Side-chain swaps in an antibody Fv modelled against CsgE

The surface that this antibody covered on Flavobacterium CsgE, a curli production assembly/transport component, ran across several strands, their adjoining loops and part of a helix. The strands offered aromatic, aliphatic and acidic side chains, while the loops carried arginines. All structures and binding outcomes here were computed, and none came from an assay.

Target sequence: MRGIITDDTKTKMGKDFYDRYYYKYNDIGINADKIVTIGEEYSFARNTAITVSIDNEVIYEFLARPDDEFLDAVAEESVNATFTYLKEKEKERKYFTQY

Starting Fv: VH: QVQLVQSGAEVKKPGASVKVSCKASGYTFTWYFINWVRQAPGQGLEWMGWIDAFDGDTDYAQKVQGRVTMTADTSTSTAYMDLRSLRSDDTAVYYCARDSLTAVFPTMVVWGQGTTVTVSS VL: DIVMTQTPLSLSVTPGQPASISCKSSQSLRYSERHTLLYWYLQKPGQPPQLLIYEASNRFSGVPDRFSGSGSGTDFTLKISRVEAEDVGIYYCMQSRQSPYTFGQGTKVEIK

Folding the sequences together gives this model.
Amino acid sequence: MRGIITDDTKTKMGKDFYDRYYYKYNDIGINADKIVTIGEEYSFARNTAITVSIDNEVIYEFLARPDDEFLDAVAEESVNATFTYLKEKEKERKYFTQY
Amino acid sequence: QVQLVQSGAEVKKPGASVKVSCKASGYTFTWYFINWVRQAPGQGLEWMGWIDAFDGDTDYAQKVQGRVTMTADTSTSTAYMDLRSLRSDDTAVYYCARDSLTAVFPTMVVWGQGTTVTVSS
Amino acid sequence: DIVMTQTPLSLSVTPGQPASISCKSSQSLRYSERHTLLYWYLQKPGQPPQLLIYEASNRFSGVPDRFSGSGSGTDFTLKISRVEAEDVGIYYCMQSRQSPYTFGQGTKVEIK
Repeated sequence: MRGIITDDTKTKMGKDFYDRYYYKYNDIGINADKIVTIGEEYSFARNTAITVSIDNEVIYEFLARPDDEFLDAVAEESVNATFTYLKEKEKERKYFTQY
Repeated sequence: QVQLVQSGAEVKKPGASVKVSCKASGYTFTWYFINWVRQAPGQGLEWMGWIDAFDGDTDYAQKVQGRVTMTADTSTSTAYMDLRSLRSDDTAVYYCARDSLTAVFPTMVVWGQGTTVTVSS
Repeated sequence: DIVMTQTPLSLSVTPGQPASISCKSSQSLRYSERHTLLYWYLQKPGQPPQLLIYEASNRFSGVPDRFSGSGSGTDFTLKISRVEAEDVGIYYCMQSRQSPYTFGQGTKVEIK
């Protein structure tokens, strides 16, 4: 199974972030065998926290703002964080396999 | 460079008001909350409240509820704290502080330089 | 209000020696399995506070690894493995679990 992005968000803002993440993820061509989950967990004031998770580990998290430029920025940062995480996991796997 | 630059020192009489400004630069002002924290001479830190720079929503500490108004001017990227009916025990250094981009809960990472407010008769 | 109690209130430390500061909260600061809302700040003389540790045990960016935080629930500790001259100042714990957000009384760290 190639990389799948699961949408577990509940709010309109969460879905707006998911759509932006999905587009940016596919645009840079990440091809991994991991499932990425976009979820919502906590709230502060009138906003919810959005999480990006792989293997039940939250790798990126932020308090969502109803601002298009903000959502674009965190989508880009979170996709970059996803890429970094996947590269580090591939590096760890290669080292263990060699021994 | 992310900065918060506050207005200068104030000397006030009891019963007056003071309005402290906090000018933000180096980041998108409306993305973050601004906290206000004060420190009386020789004392610890006391959180006063926050303002959401996006829409002006606020949360005030109960101790100052009714005397404080926090506002944000997005056109100048400036937050304000207006404290009314000043008492001598309001003498303090007043700080503004911003969270990190990915903070879900208040962390107060970037601080202004502080504004000394002296209330004396 | 959650009361934050620091001990000791003052420390005098020989350079290169360890220091340890306790912070106890009147209520649990655990928000969830992933979040314990306890923070440590250092206020150097004449400066605003600076963040050292977020969420009990995480060093903030640029903070030397001689600083470490630990604890859970209501009992927290900040440790400095080898105190340096630049570490002098007042250390505060802070909670953001519940408004109003509250600080401990502060611990003044000095060099002997």

Numbering is sequential along each chain and follows no antibody scheme. Antibody residues are marked heavy or light, and all others belong to the target. Each variant was built on and compared with the current lead, initially the starting Fv.

1. Light Y31→F changed a ring resting on target Y42, and light T36→R changed a residue with no steady contact. The pair was predicted to improve binding and became the current lead. Light F31 kept the packing, suggesting that the hydroxyl was dispensable, while light R36 found no partner. Target Y42 lost its contacts with light S32 but gained a hydrogen bond from light H35 and packing from heavy V104. Neither swap could be credited alone.

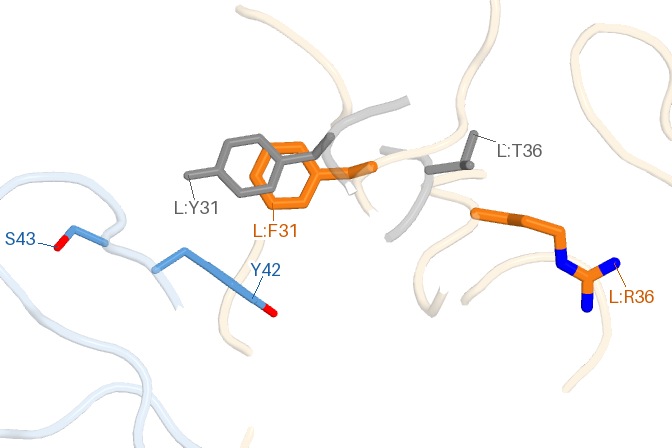
Light Y31→F and T36→R with target Y42 and S43, showing old side chains in gray, new ones in orange and target residues in blue. These views use one predicted model apiece and draw its polar contacts as dashes; the text follows the consensus of the predictions, so the two can differ.

2. Heavy W31→M came with heavy Y32→R. The tryptophan had hydrogen-bonded to target R65 and D67 and lain against E69, F70 and A73, whereas the tyrosine had no steady contact. The calculation strongly disfavored this variant. No reliable pose emerged, perhaps because flexible methionine could not replace a broad ring against the helix.

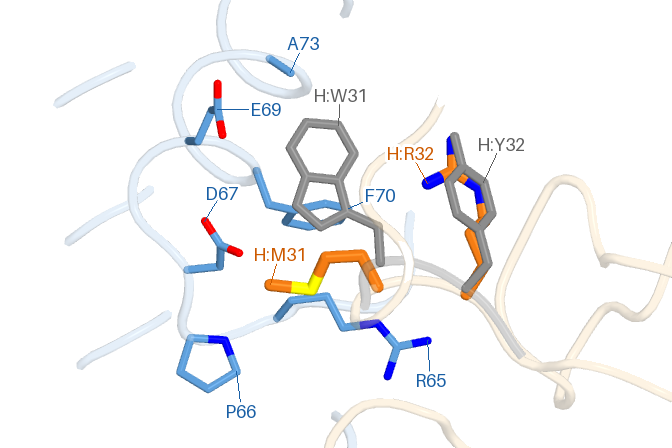
Heavy W31→M and Y32→R with target R65, D67, E69, F70 and A73.

3. Heavy P106→I replaced a proline touching target F44, and light F60→A removed a ring with no lasting target contact. Binding was predicted to be greatly impaired. The antibody could not be placed with confidence, and the old contacts did not explain why.

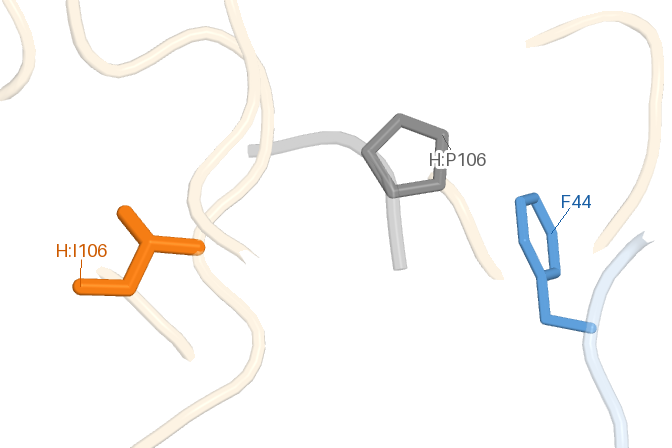
Heavy P106→I beside target F44.

4. Heavy P106→I, again at the contact with target F44, was paired with heavy D99→N, at a position without a steady partner. This combination was favored by the calculation and became the current lead. Heavy I106 still met F44, and target S43 gained a backbone hydrogen bond from heavy V104 and packing from heavy F105, although heavy D55 lost its salt bridge to R46. Removing a charge may have helped the heavy CDR3 loop settle against the strand.

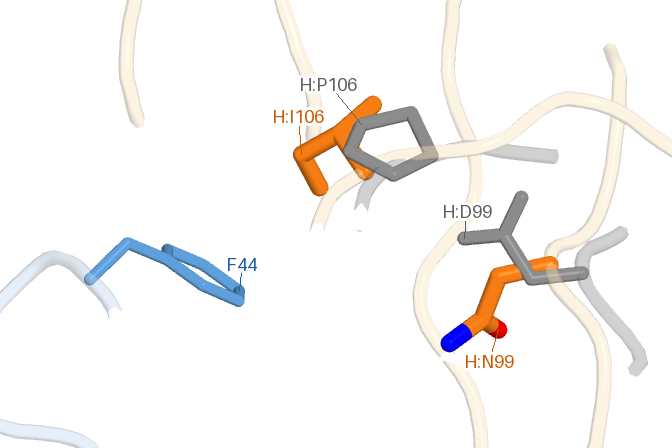
Heavy P106→I and D99→N with target F44.

5. The swaps were heavy D57→A, heavy T102→S and light R34→S. The aspartate had grazed target R46, the threonine had rested on Y60, and the arginine had formed salt bridges with E41 and E61 while touching V58. They were predicted to impair binding severely. Heavy S102 kept its contact, but light S34 had none, and heavy F33 and W50 came off F44. Losing the charge pairing was a likely contributor.

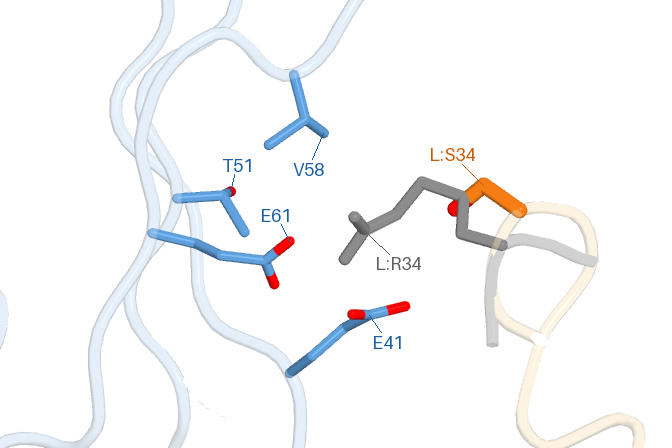
Light R34→S with target E41, V58 and E61.

6. Heavy S100→N altered a residue with no steady contact, and heavy A103→V enlarged one that only brushed target L63. The pair was strongly disfavored by the calculation. Heavy V103 made a backbone hydrogen bond with E61, but heavy F33 left F44 and L63, and heavy W50 left F44. The lost aromatic packing may have outweighed the gains.

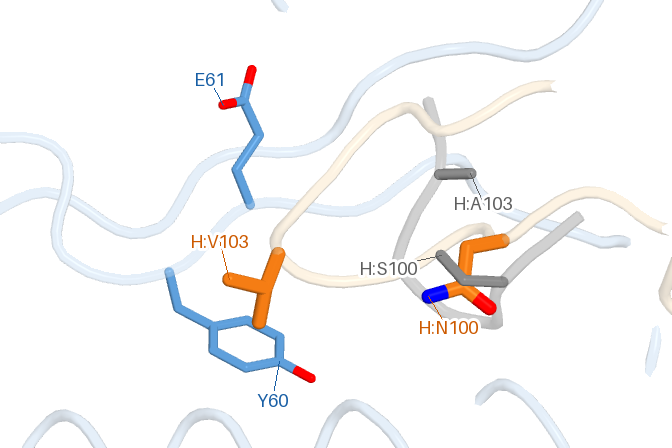
Heavy A103→V and S100→N with target Y60 and E61.

7. Heavy A103→V, at the glancing contact with target L63, was combined with light E33→D, which shortened a side chain lacking a target partner. A large impairment of binding was predicted. Neither new residue touched the target steadily, so the contacts offered no explanation.

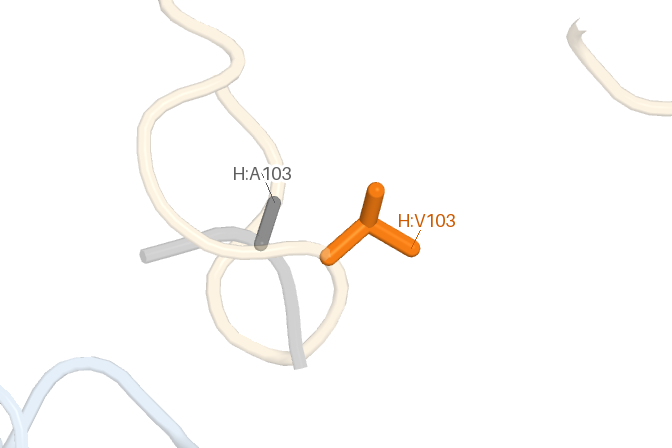
Heavy A103→V, with no target residue near enough to draw.

8. Heavy D52→E lengthened the salt-bridge partner of target R65, heavy T102→I changed the contact with Y60, and light R34→S removed the partner of E41 and E61. The calculation disfavored the set by a wide margin. It gave no dependable pose, plausibly because two charged anchors were disturbed at once.

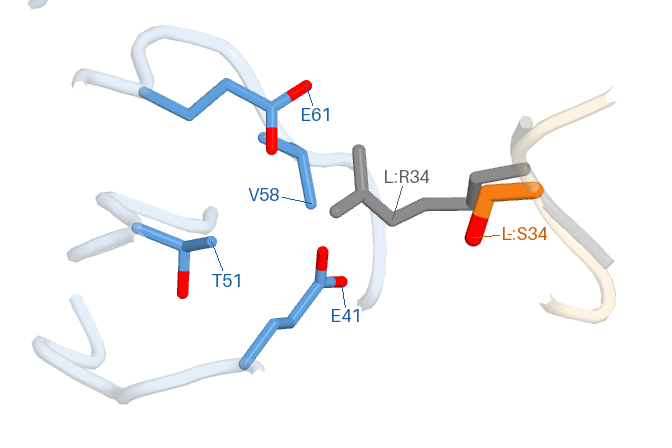
Light R34→S with target E41, T51, V58 and E61.

9. Heavy S100→N, heavy A103→V and light F60→A were made together. Of the old residues, only the alanine had even grazed the target, at L63. The trio was predicted to improve binding and became the current lead. None of the new residues made a steady contact. Only light F60→A separated this from variant 6, so it made the difference in this setting, despite having been part of disfavored variant 3. The contacts did not explain this, though an indirect effect on loop shape was possible.

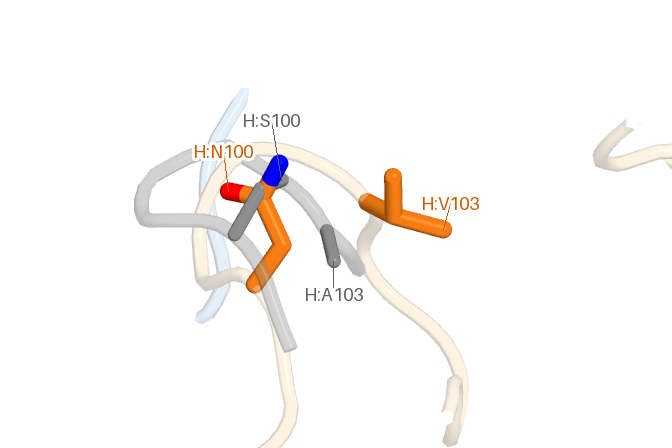
Heavy A103→V and S100→N, with no target residue near enough to draw.

10. This variant carried heavy F33→Q, heavy V104→Y and light H35→R. The phenylalanine had contacted target F44, L63 and R65, the valine had sat against A49, E61 and F62, and the histidine had skimmed E41 and E61. Predicted binding was greatly impaired. The pose shifted, heavy Y104 and light R35 had no steady contacts, and heavy Q33 merely brushed N47 and R65. Tyrosine may have been too bulky for the valine's site, and glutamine too polar for the ring's.

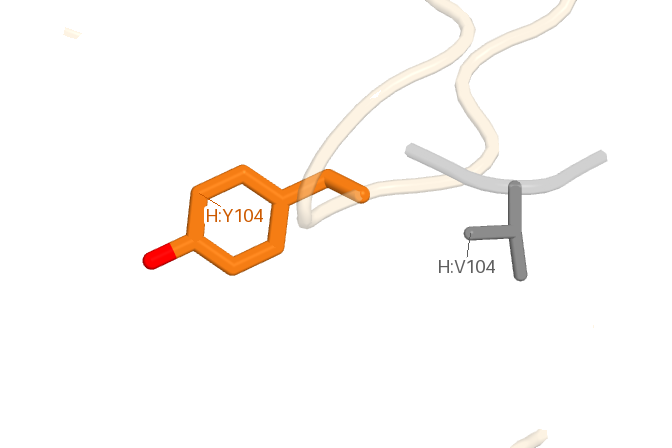
Heavy V104→Y, with no target residue near enough to draw.

11. Heavy W31→Y changed the ring against target D67, E69 and F70, heavy F33→N changed the one against F44, L63 and R65, and light R34→I removed the charge facing E41 and E61. The calculation heavily disfavored the result. No trustworthy pose was found, probably because several well-connected positions changed together.

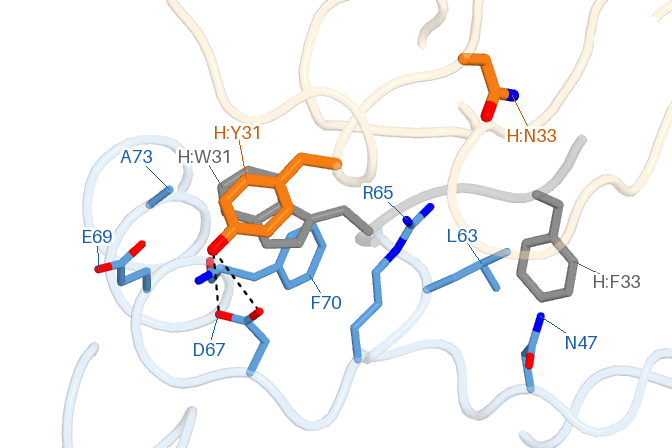
Heavy W31→Y and F33→N with target L63, R65, D67, E69 and F70.

12. Heavy F105→Y added a hydroxyl to the ring on target S43, while light R34→Q neutralized the partner of E41 and E61. These swaps were predicted to impair binding sharply, and the pose was left uncertain. Glutamine can donate hydrogen bonds but cannot form salt bridges, which may have mattered, though the tyrosine could also have contributed.

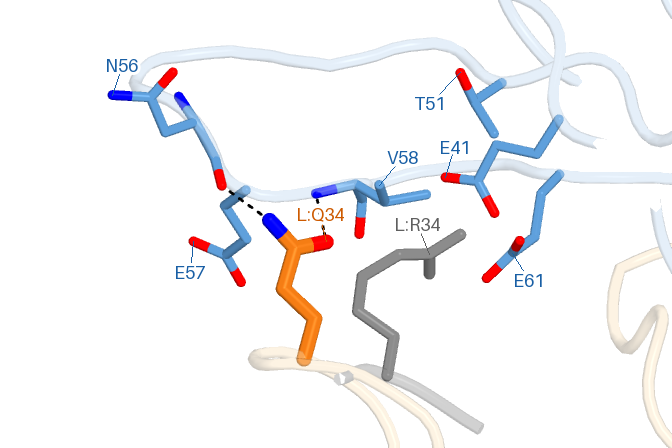
Light R34→Q with target E41, V58 and E61.

13. Heavy W50→M, F54→L and T102→Y replaced, respectively, a ring on target F44 and A45, a ring on P66, and a threonine skimming Y60, E61 and F62. The variant was strongly disfavored by the calculation. Heavy L54 still reached P66, and heavy Y102 lay against Y60 and hydrogen-bonded to E77. However, heavy M50 made no steady contact and heavy F33 lost F44. New contacts at the edge apparently could not make up for uncovering F44.

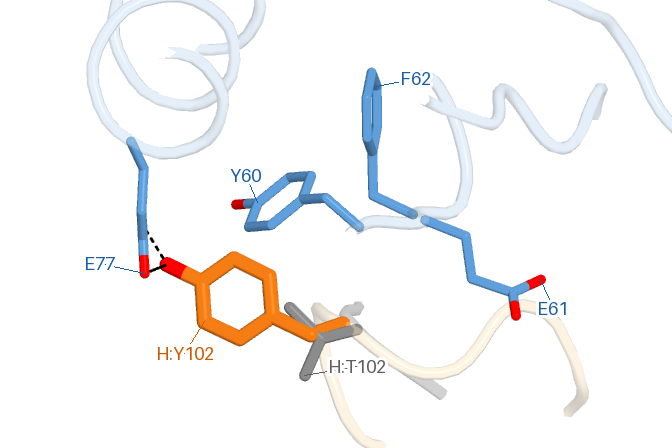
Heavy T102→Y with target Y60, E61, F62 and E77.

14. Heavy D57→N neutralized a residue that formed a salt bridge with target R46 in the current lead, and heavy I106→P restored the original residue against F44. Predicted binding was essentially unchanged, so the current lead stayed. The salt bridge disappeared, while proline kept the F44 contact. Unless the swaps offset each other, neither that bridge nor the isoleucine seemed to add much here.

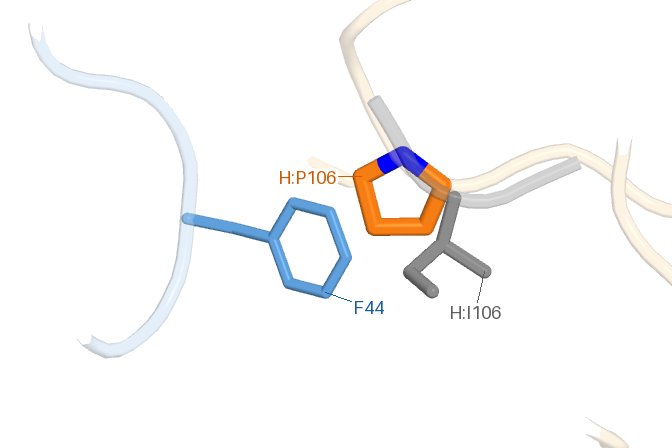
Heavy I106→P beside target F44.

15. Heavy W50→L shrank the residue on target F44 and A45, and heavy L101→V shortened one touching L63, R65 and F70. The calculation predicted a severe impairment of binding. Heavy L50 had no steady contact, and heavy V101 kept F70 and a backbone hydrogen bond to L63 but lost its other packing. Both side chains were probably too small to fill their sites.

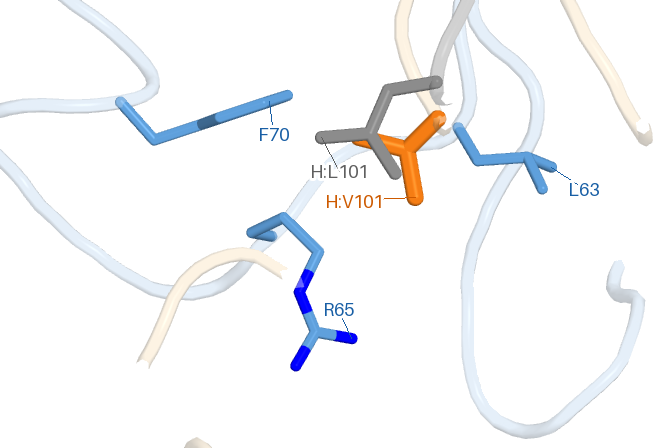
Heavy L101→V with target L63, R65 and F70.

16. Heavy F105→L changed the contact with target S43, heavy I106→F enlarged the residue on F44, and light Y101→F altered a ring just grazing F44. Together they were strongly disfavored by the calculation. Heavy F106 touched F44, but heavy F33 no longer did, and heavy L101 and V104 lost their backbone hydrogen bonds. Moving the bulk along the loop may have unseated it.

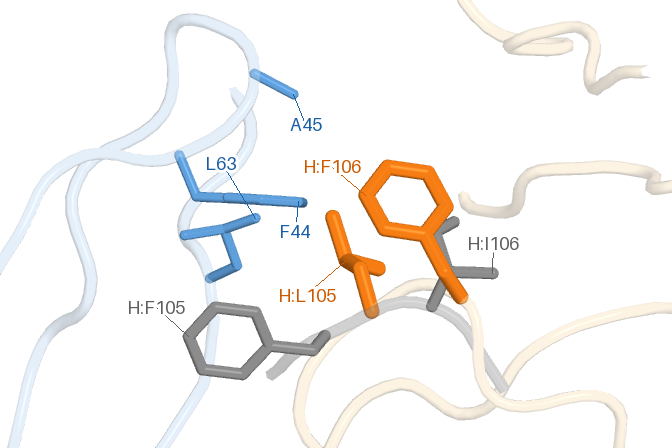
Heavy F105→L and I106→F with target F44, A45 and L63.

17. Heavy F54→R, L101→D and F105→D put charges where hydrophobic residues had met target P66, the L63/R65/F70 patch and S43, respectively. This was predicted to impair binding greatly. No convincing pose remained, consistent with the cost of burying charged groups at sites previously filled by nonpolar packing.

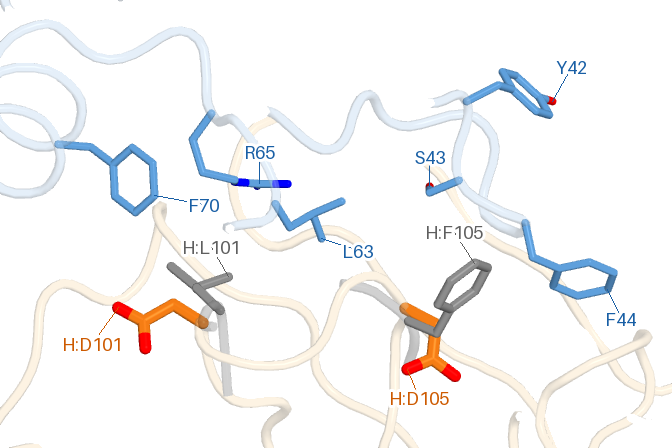
Heavy L101→D and F105→D with target S43, L63, R65 and F70.

The best design overall was variant 9, carrying light Y31→F, T36→R and F60→A with heavy D99→N, S100→N, A103→V and P106→I. It was predicted to bind far better than the starting Fv, and its interface was modelled with confidence.

Final Fv: VH: QVQLVQSGAEVKKPGASVKVSCKASGYTFTWYFINWVRQAPGQGLEWMGWIDAFDGDTDYAQKVQGRVTMTADTSTSTAYMDLRSLRSDDTAVYYCARNNLTVVFITMVVWGQGTTVTVSS VL: DIVMTQTPLSLSVTPGQPASISCKSSQSLRFSERHRLLYWYLQKPGQPPQLLIYEASNRASGVPDRFSGSGSGTDFTLKISRVEAEDVGIYYCMQSRQSPYTFGQGTKVEIK

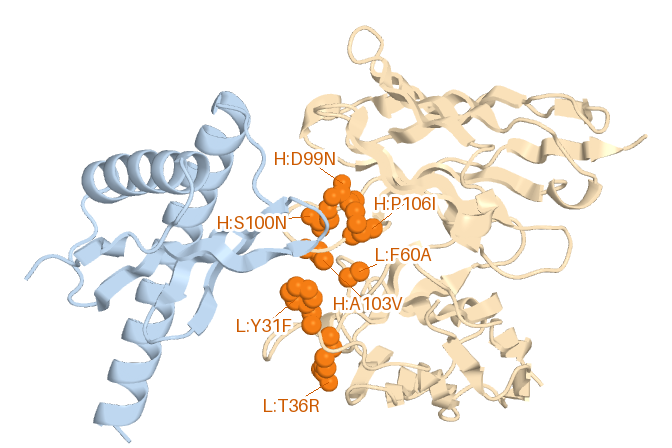
The final complex, with the target in pale blue, the antibody in pale orange and side chains that differ from the start as orange spheres.

Against this target, the predictions favored large aromatics at three places: heavy W31 against target D67, E69 and F70, and heavy F33 and W50 around target F44. They also favored a closely fitted, hydrophobic heavy CDR3, with heavy L101 and V104 combining side-chain packing with backbone hydrogen bonds to target L63 and S43, and heavy F105 resting on S43. Heavy position 106 could cover F44 with either proline or isoleucine, depending on the surrounding sequence, and light position 31 covered Y42 with an aromatic ring.

Among charged residues, the favored designs kept light R34 paired with target E41 and E61, and heavy D52 with R65, whereas the bridge to R46 looked dispensable. The calculation disfavored variants that removed light R34, shrank the main aromatics, or put charge or extra ring bulk at the CDR3 packing positions. Because every variant combined swaps, these preferences remain inferences, and even positions without target contacts are best judged in combination.